Client: What surface of human acetyl-coenzyme A thioesterase (ACOT12) is this nanobody to cover?

Consultant: A patch where a helical stretch lies beside several strands and their adjoining loops. All structures and outcomes here are computed, not measured.

Client: The target sequence is: CIHWDISKQASLSDSNVEALKKLAAKRGWEVTSTVEKIKIYTLEEHDVLSVWVEKHVGSPAHLAYRLLSDFTKRPLWDPHFVSCEVIDWVSEDDQLYHITCPILNDDKPKDLVVLVSRRKPLKDGNTYTVAVKSVILPSVPPSPQYIRSEIICAGFLIHAIDSNSCIVSYFNHMSASILPYFAGNLGGWSKSIEETAASCIQFLENPPDD

The starting nanobody, numbered sequentially and not by an antibody scheme, is: QVQLVESGGGLVQAGGSLRLSCAASGFTFSSYAMAWFRRAPGKEREFVAAISWRGGSTFYTDSVKGRFTISRDHAKNTVSLQMNSLRPEDTAVYYCAAMTRKSYYRSEEEYDYWGQGTRVTVSA

Backbone model:
């Protein structure tokens, strides 16, 4: 896990975005589920399970990007998030968040401190990026109410198709700590991922009236 | 108490059309995704169509795409299935089902509430 250092903000932001792009570009992704507008891929590496959820969304890409970049809205559609609060507006395109998650199997709830880095497409490109990575932030140390957890690399690549539709790809490079619960028999887990993806589609196509 | 009541079933000739309706009560309709499942004689219940909780997304099993249209009416708390170009293999009991706003819409065990079903028979 990377220590947050304001003097290295630009390089940490770029590294966050590049890690997501590298994850997406890996070889060996295998389809494990295909339902209507949702396709799920997994990639097993030595001690890590990575997930790619591809969703076809009837919403403009720039709107999906704006909605998914704002993690304060994440709990409206993602049941894995209880709260998402901004710790710091580091730059226009980078924010630090504190995230809390629901209790699972009578364990303490988990929390996260993450850097969210976003990028609009360059010039003639059509892909928006929202990258997420855990950082160590001394001003927000682990607390006894939560198990401080880690996101190695996660986020969204949002590909415009036309003015009213896009493909939203969610990636998550899961830590080894959750791999034993999902490796080998992912049936129930796959259903949870599909449910979350369907909720994401509903949210992006029917955003709150703000 | 939650109720889902289907109506609109009946006998129809192949190539014909039928519109099923499901009236919902006893829960906050706008917070639920809605679906239709069907059970053909001698088969397990299978997914037909689903609609998101706000109606912005629809999902269909492959065999009914282009022929069936699911819709919902928040003012009347109803979900409907317009079935066109009906075939004998569409013969089944059709069930209305509801689940909370998050779900794997194809799996019947994810649905919280079920109607009693309405019979559709399509003659050759």
């Amino acid at each position: 896990c990377i220590h947050w250092d304001i003097s290295k903000q630009a390089s940490l932001s770029d590294s966050n975005v590049e890690a997501l792009k590298k994850l997406a570009a890996k070889r060996g992704w295998e389809v494990t589920s295909t339902v209507e507008k949702i396709k799920i891929y997994t990639l097993e590496e030595h001690d890590v399970l990575s997930v790619w959820v591809e969703k076809h969304v009837g919403s403009p890409a720039h709107l999906a990007y704006r909605l998914l970049s704002d993690f304060t809205k994440r709990p409206l559609w993602d049941p894995h998030f209880v709260s998402c609060e901004v710790i710091d507006w580091v730059s226009e395109d980078d924010q630090l968040y504190h995230i809390t998650c629901p209790i699972l199997n009578d364990d303490k709830p988990k929390d996260l401190v993450v850097l969210v880095s976003r990028r609009k497409p360059l010039k003639d490109g059509n892909t928006y990026t929202v990258a997420v990575k855990s950082v160590i932030l001394p001003s927000v140390p682990p607390s006894p109410q939560y198990i401080r957890s880690e996101i190695i690399c996660a986020g969204f690549l949002i590909h415009a198709i036309d003015s009213n539709s896009c493909i939203v790809s969610y990636f998550n490079h899961m830590s080894a700590s959750i791999l034993p619960y999902f490796a080998g028999n992912l049936g129930g887990w796959s259903k949870s991922i599909e449910e979350t993806a369907a909720s994401c589609i509903q949210f992006l196509e029917n955003p709150p009236d703000d | 108490q939650v109720q889902l009541v289907e109506s609109g079933g009946g006998l129809v000739q192949a190539g014909g059309s039928l519109r099923l309706s499901c009236a919902a009560s006893g829960f906050t309709f706008s917070s639920y995704a809605m679906a239709w499942f069907r059970r053909a004689p001698g088969k397990e219940r299978e997914f037909v169509a689903a609609i998101s909780w706000r109606g912005g997304s629809t999902f269909y099993t492959d065999s009914v795409k282009g022929r069936f249209t699911i819709s919902r009416d928040h003012a009347k708390n109803t979900v409907s299935l317009q079935m066109n170009s009906l075939r004998p293999e569409d013969t089944a009991v059709y069930y209305c089902a509801a689940m909370t706003r998050k779900s794997y819409y194809r799996s019947e065990e994810e649905y919280d509430y079920w109607g009693q079903g309405t019979r559709v028979t399509v003659s050759a």

The first trial is K102S in the binder's CDR3. The starting design has no reliable pose, so K102 has no known partners. What's the likely effect?

Consultant: Likely no real change in binding. The model cannot place either version convincingly, so the start remains the incumbent, the best design so far.

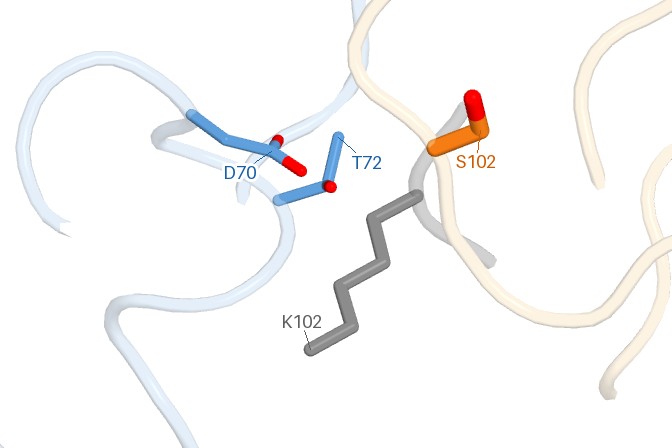
K102S near target D70 and T72, with the old binder laid onto the new pose, the old side chain gray, the new one orange and target residues blue. Dashes in these pictures mark polar contacts in a single prediction; a bond that most other predictions lack is treated as absent in the text.

Client: Assume S31D/S57T/S107Y is introduced, one mutation per CDR, again with no earlier contacts to go on. Is binding predicted to drop?

Consultant: No, it's predicted to rise sharply, and this becomes the incumbent. Binder T57 rests against target W89 and hydrogen-bonds to its backbone, Y107 lies against target R66, and D31 finds no lasting partner. Exposed strand backbone suits a small polar side chain, and arginine can stack with an aromatic ring. Either may help, but no mutation can be credited alone.

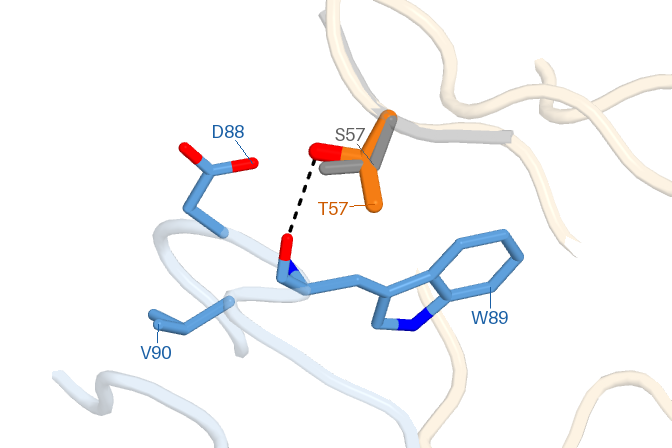
S57T beside target D88, W89 and V90, with the old binder laid onto the new pose.

Client: Binder F59 contacts target W89, S91 and E92, and K102's backbone hydrogen-bonds to target W89. How does F59L/K102M change binding?

Consultant: It badly erodes predicted binding, so the incumbent stays. No dependable pose remains. Leucine may cover that surface less well than a flat ring, or lysine's charge may matter, since methionine could make the same backbone bond.

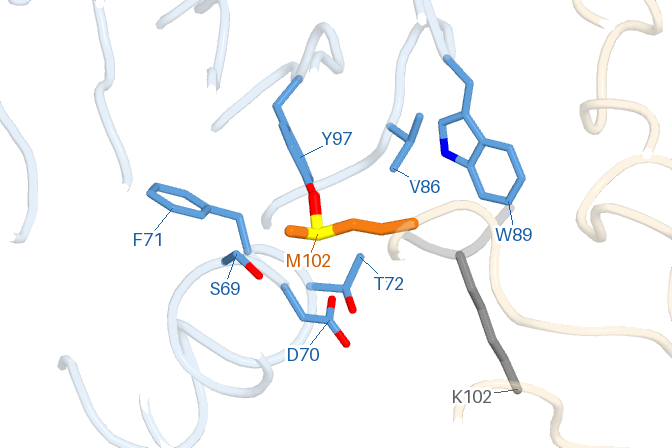
K102M among target residues including D70, T72, W89 and Y97.

Client: G56, in CDR2, has no regular contact with the target. Is G56S bad news?

Consultant: Neither good nor bad in the prediction, and it isn't kept. The serine only grazes target D88, probably too lightly to matter.

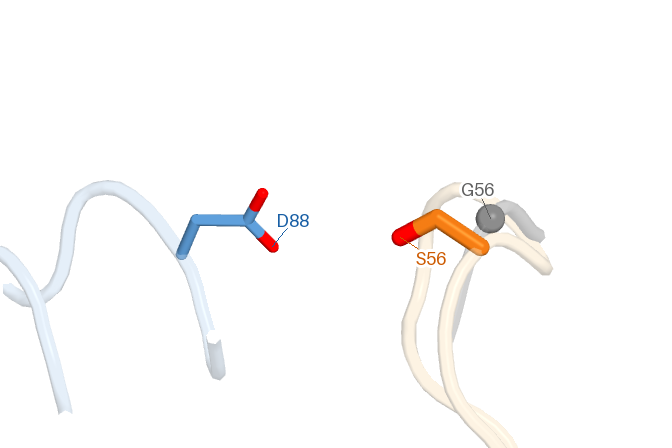
G56S beside target D88.

Client: Binder Y104 lies against target R66, D70 and R118 and hydrogen-bonds to target S69 and R118, while K102 has its backbone bond to target W89. Describe the change in predicted affinity from K102M/Y104M.

Consultant: Predicted affinity falls steeply, and the pair is dropped. The pose becomes unreliable. Methionine lacks the ring and hydroxyl that seem to suit this polar patch, but K102M features in both collapses, so Y104M cannot take sole blame.

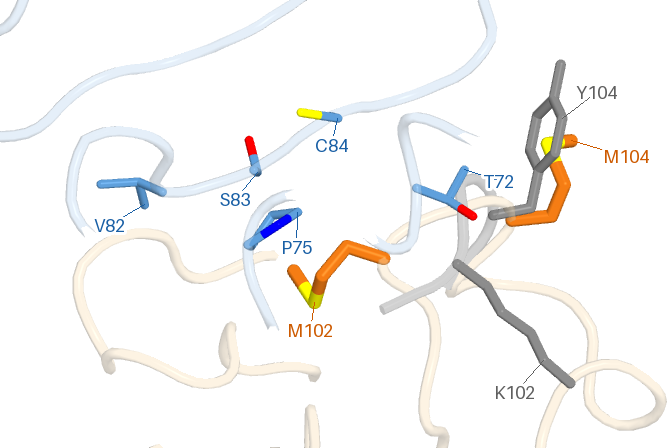
K102M/Y104M with target T72, P75, V82, S83 and C84, the old binder laid onto the new pose.

Client: Neither G56 nor CDR3's E108 touches the target consistently. Predict the consequence of G56S/E108P for engagement.

Consultant: Stronger engagement is expected, making this the incumbent. S56 brushes target D88 and P108 has no stable partner, while T57 stops leaning on target W89, and Y104 on target R118. Since G56S alone is neutral, proline appears responsible, by itself or together with the serine. It may stiffen the loop; the contacts don't explain the gain.

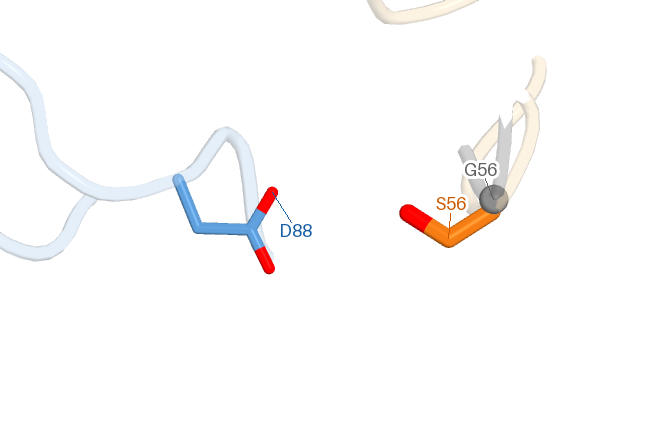
G56S and nearby target D88.

Client: Binder T57 hydrogen-bonds to target W89's backbone, while T100 and P108 have no lasting contacts. What's the likely effect of T57N/T100P/P108E?

Consultant: Likely a large loss in predicted binding, so the incumbent stands. N57 keeps the backbone bond, and neither P100 nor E108 engages. Binder Y105 trades its hydrogen bond to target E92 for simple contact, and Y104 again leans on target R118. Moving the proline may disturb CDR3, though the cause isn't isolated.

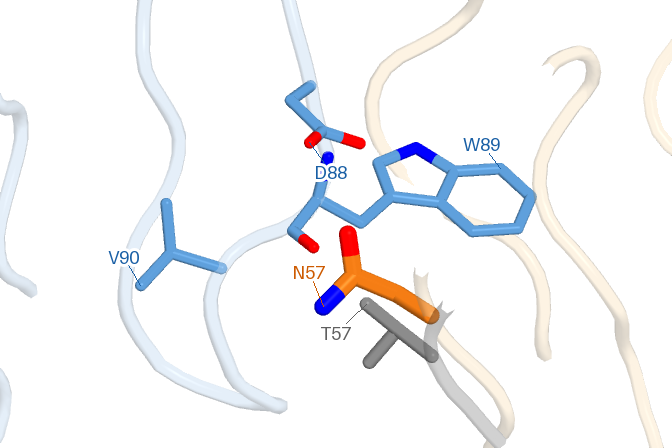
T57N beside target D88, W89 and V90.

Client: Assume S30D/T100P is introduced, at CDR1 and CDR3 positions without stable contacts. Is binding predicted to drop?

Consultant: Yes, it's predicted to drop, and neither is kept. The new residues find no partners either, but binder S103 switches its hydrogen bonding from target D70 to target Q95 and R118, and Y104 settles against that arginine. This suggests an indirect effect through loop shape.

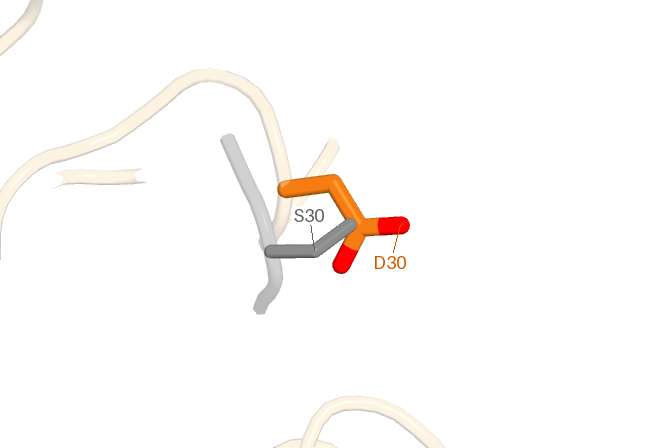
S30D, with no target residue close enough to draw.

Client: In CDR3, R101 grazes target V86, while Y105 rests on target W89 and hydrogen-bonds to target E92. How does R101K/Y105W change binding?

Consultant: It boosts predicted binding, and both carry forward. K101 lightly touches target T72 and V86, and W105 spreads over target W89, S91 and E92 without the hydrogen bond. Binder A50 and T57 also close in on target W89, and Y104 on target R118. The larger ring may improve the fit, but the lysine could contribute too.

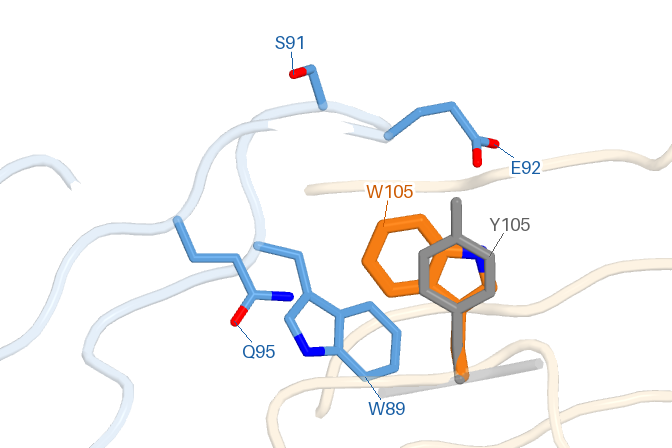
Y105W with target W89, S91, E92 and Q95.

Client: In CDR2, W53 covers target V86 and W89. In CDR3, Y104 engages target S69, D70 and R118, and R106 forms a salt bridge with target E92. Is W53F/Y104W/R106N bad news?

Consultant: Yes, very bad news for predicted binding, and the incumbent stays. F53 shifts to target I87 and D88. W104 hydrogen-bonds to target D70 and touches target K73 but loses target S69 and R118, and N106 has no partner. New CDR2 hydrogen bonds to target V90 and S139 don't compensate. Losing the salt bridge and the tyrosine's bonds is a plausible cause, though the smaller ring at 53 may share the blame.

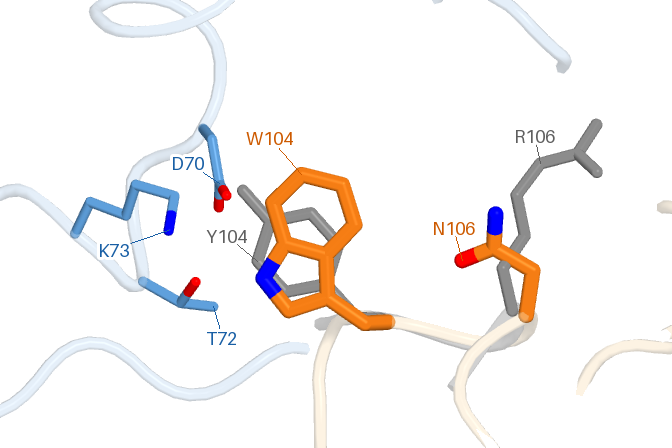
Y104W/R106N with target D70, T72 and K73, the old binder laid onto the new pose.

Client: CDR2's S52 and T57 both sit against target W89, and T57 also bonds to its backbone. Predict the consequence of S52N/T57N.

Consultant: Engagement is predicted to strengthen, giving a new incumbent. N52 still touches target W89 and adds a hydrogen bond to target D88, while N57 keeps only the backbone bond. Target D88 gains contact with binder W53 and loses a bond to binder S56, and binder A50 leaves target W89. Asparagine's longer reach may suit the aspartate, but the two mutations aren't separated.

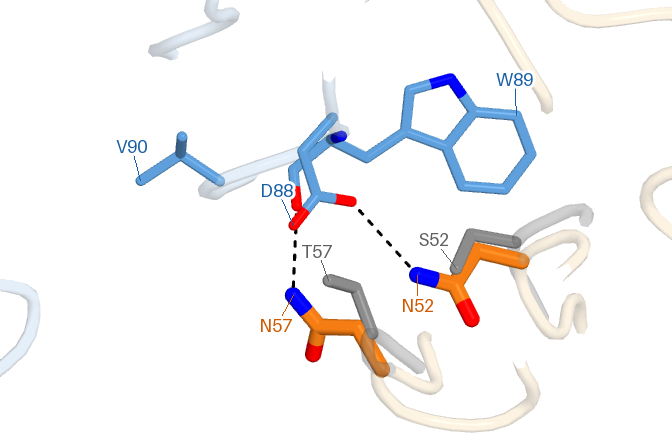
S52N/T57N beside target D88, W89 and V90.

Client: Binder S56, T100 and P108 now lack persistent contacts. What's the likely effect of S56T/T100P/P108E?

Consultant: Likely a slight loss in modelled binding, so it isn't adopted. T56 skims target D88, and the other two remain unengaged. Binder E109 meets target R66, while Y104 loses its hydrogen bond to target R118, which may explain the dip.

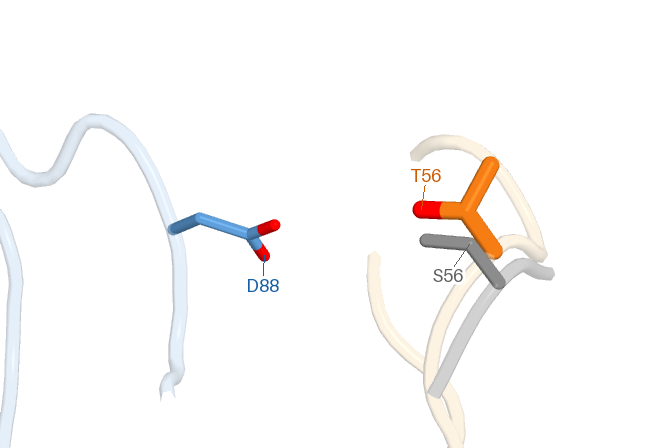
S56T beside target D88.

Client: Assume S30D/T100P/P108E is introduced, again at positions without regular partners. Is binding predicted to drop?

Consultant: No, it's predicted to stay about level, and the incumbent remains. None of the three engages, though binder E109 and E110 approach the like-charged target D210. The contacts don't explain why S30D/T100P is tolerated here but costly earlier.

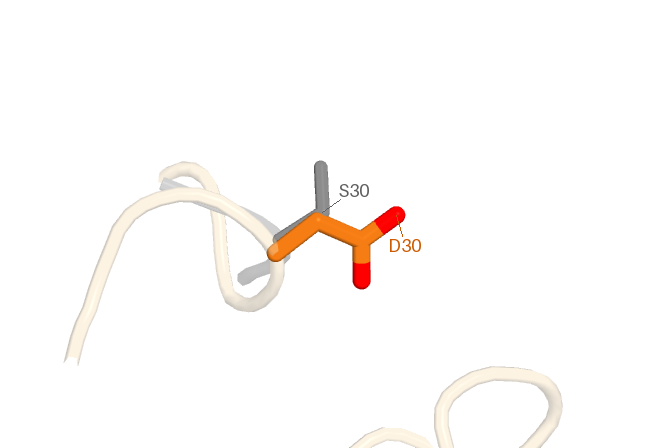
S30D, with no target residue near enough to show.

Client: Binder W105 covers target W89, S91 and E92, and T100 has no firm contact. How does T100P/W105Y change binding?

Consultant: It leaves predicted binding about as is, and isn't kept. Y105 still lies against target W89 and E92 and hydrogen-bonds to the latter's backbone, so either aromatic seems workable here.

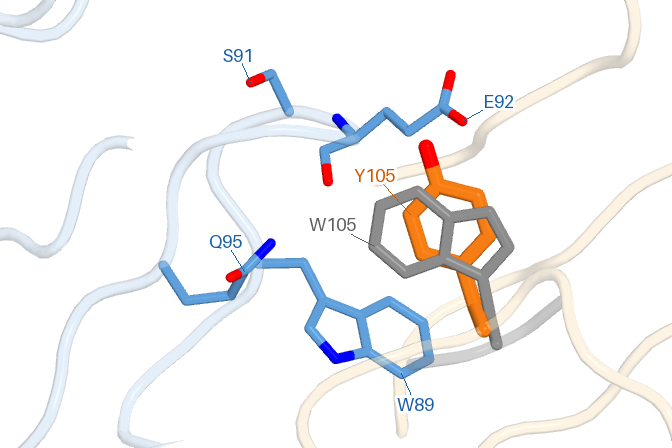
W105Y with target W89, S91, E92 and Q95.

Client: Which design comes out best overall?

Consultant: The incumbent, carrying S31D/S52N/G56S/S57N/R101K/Y105W/S107Y/E108P. It is predicted to bind far better than the start, with moderate confidence in the interface. Its sequence is: QVQLVESGGGLVQAGGSLRLSCAASGFTFSDYAMAWFRRAPGKEREFVAAINWRGSNTFYTDSVKGRFTISRDHAKNTVSLQMNSLRPEDTAVYYCAAMTKKSYWRYPEEYDYWGQGTRVTVSA

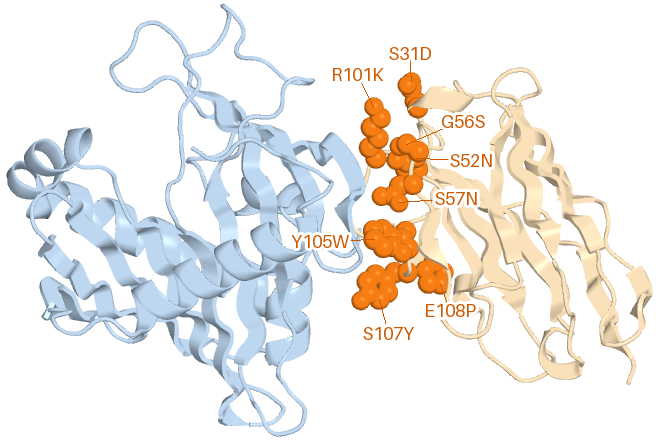
The final complex, with the target pale blue, the binder pale orange and side chains that differ from the start as orange spheres.

Client: So what does this target want from a binder?

Consultant: The predictions favor surrounding target W89 with nonpolar surface: binder A33, M99, W53, F59 and tryptophan or tyrosine at 105. A small polar residue at 57 bonds to that strand's backbone, and K102's backbone also bonds to target W89.

Around this core, they favor complementary polar groups: binder N52 and R54 for target D88, R106 for target E92, and Y107, E109 and E110 for target R66. Binder S103 and Y104 supply hydroxyls to the patch of target S69, D70, Y97 and R118.

They disfavor the combinations that pair K102M with loss of a ring at 59 or 104, or that replace W53, Y104 and R106 together. Proline depends on context: at 108 it appears helpful in one background, while at 100 it never accompanies a gain. Since most mutations come in groups, these individual preferences remain inferences.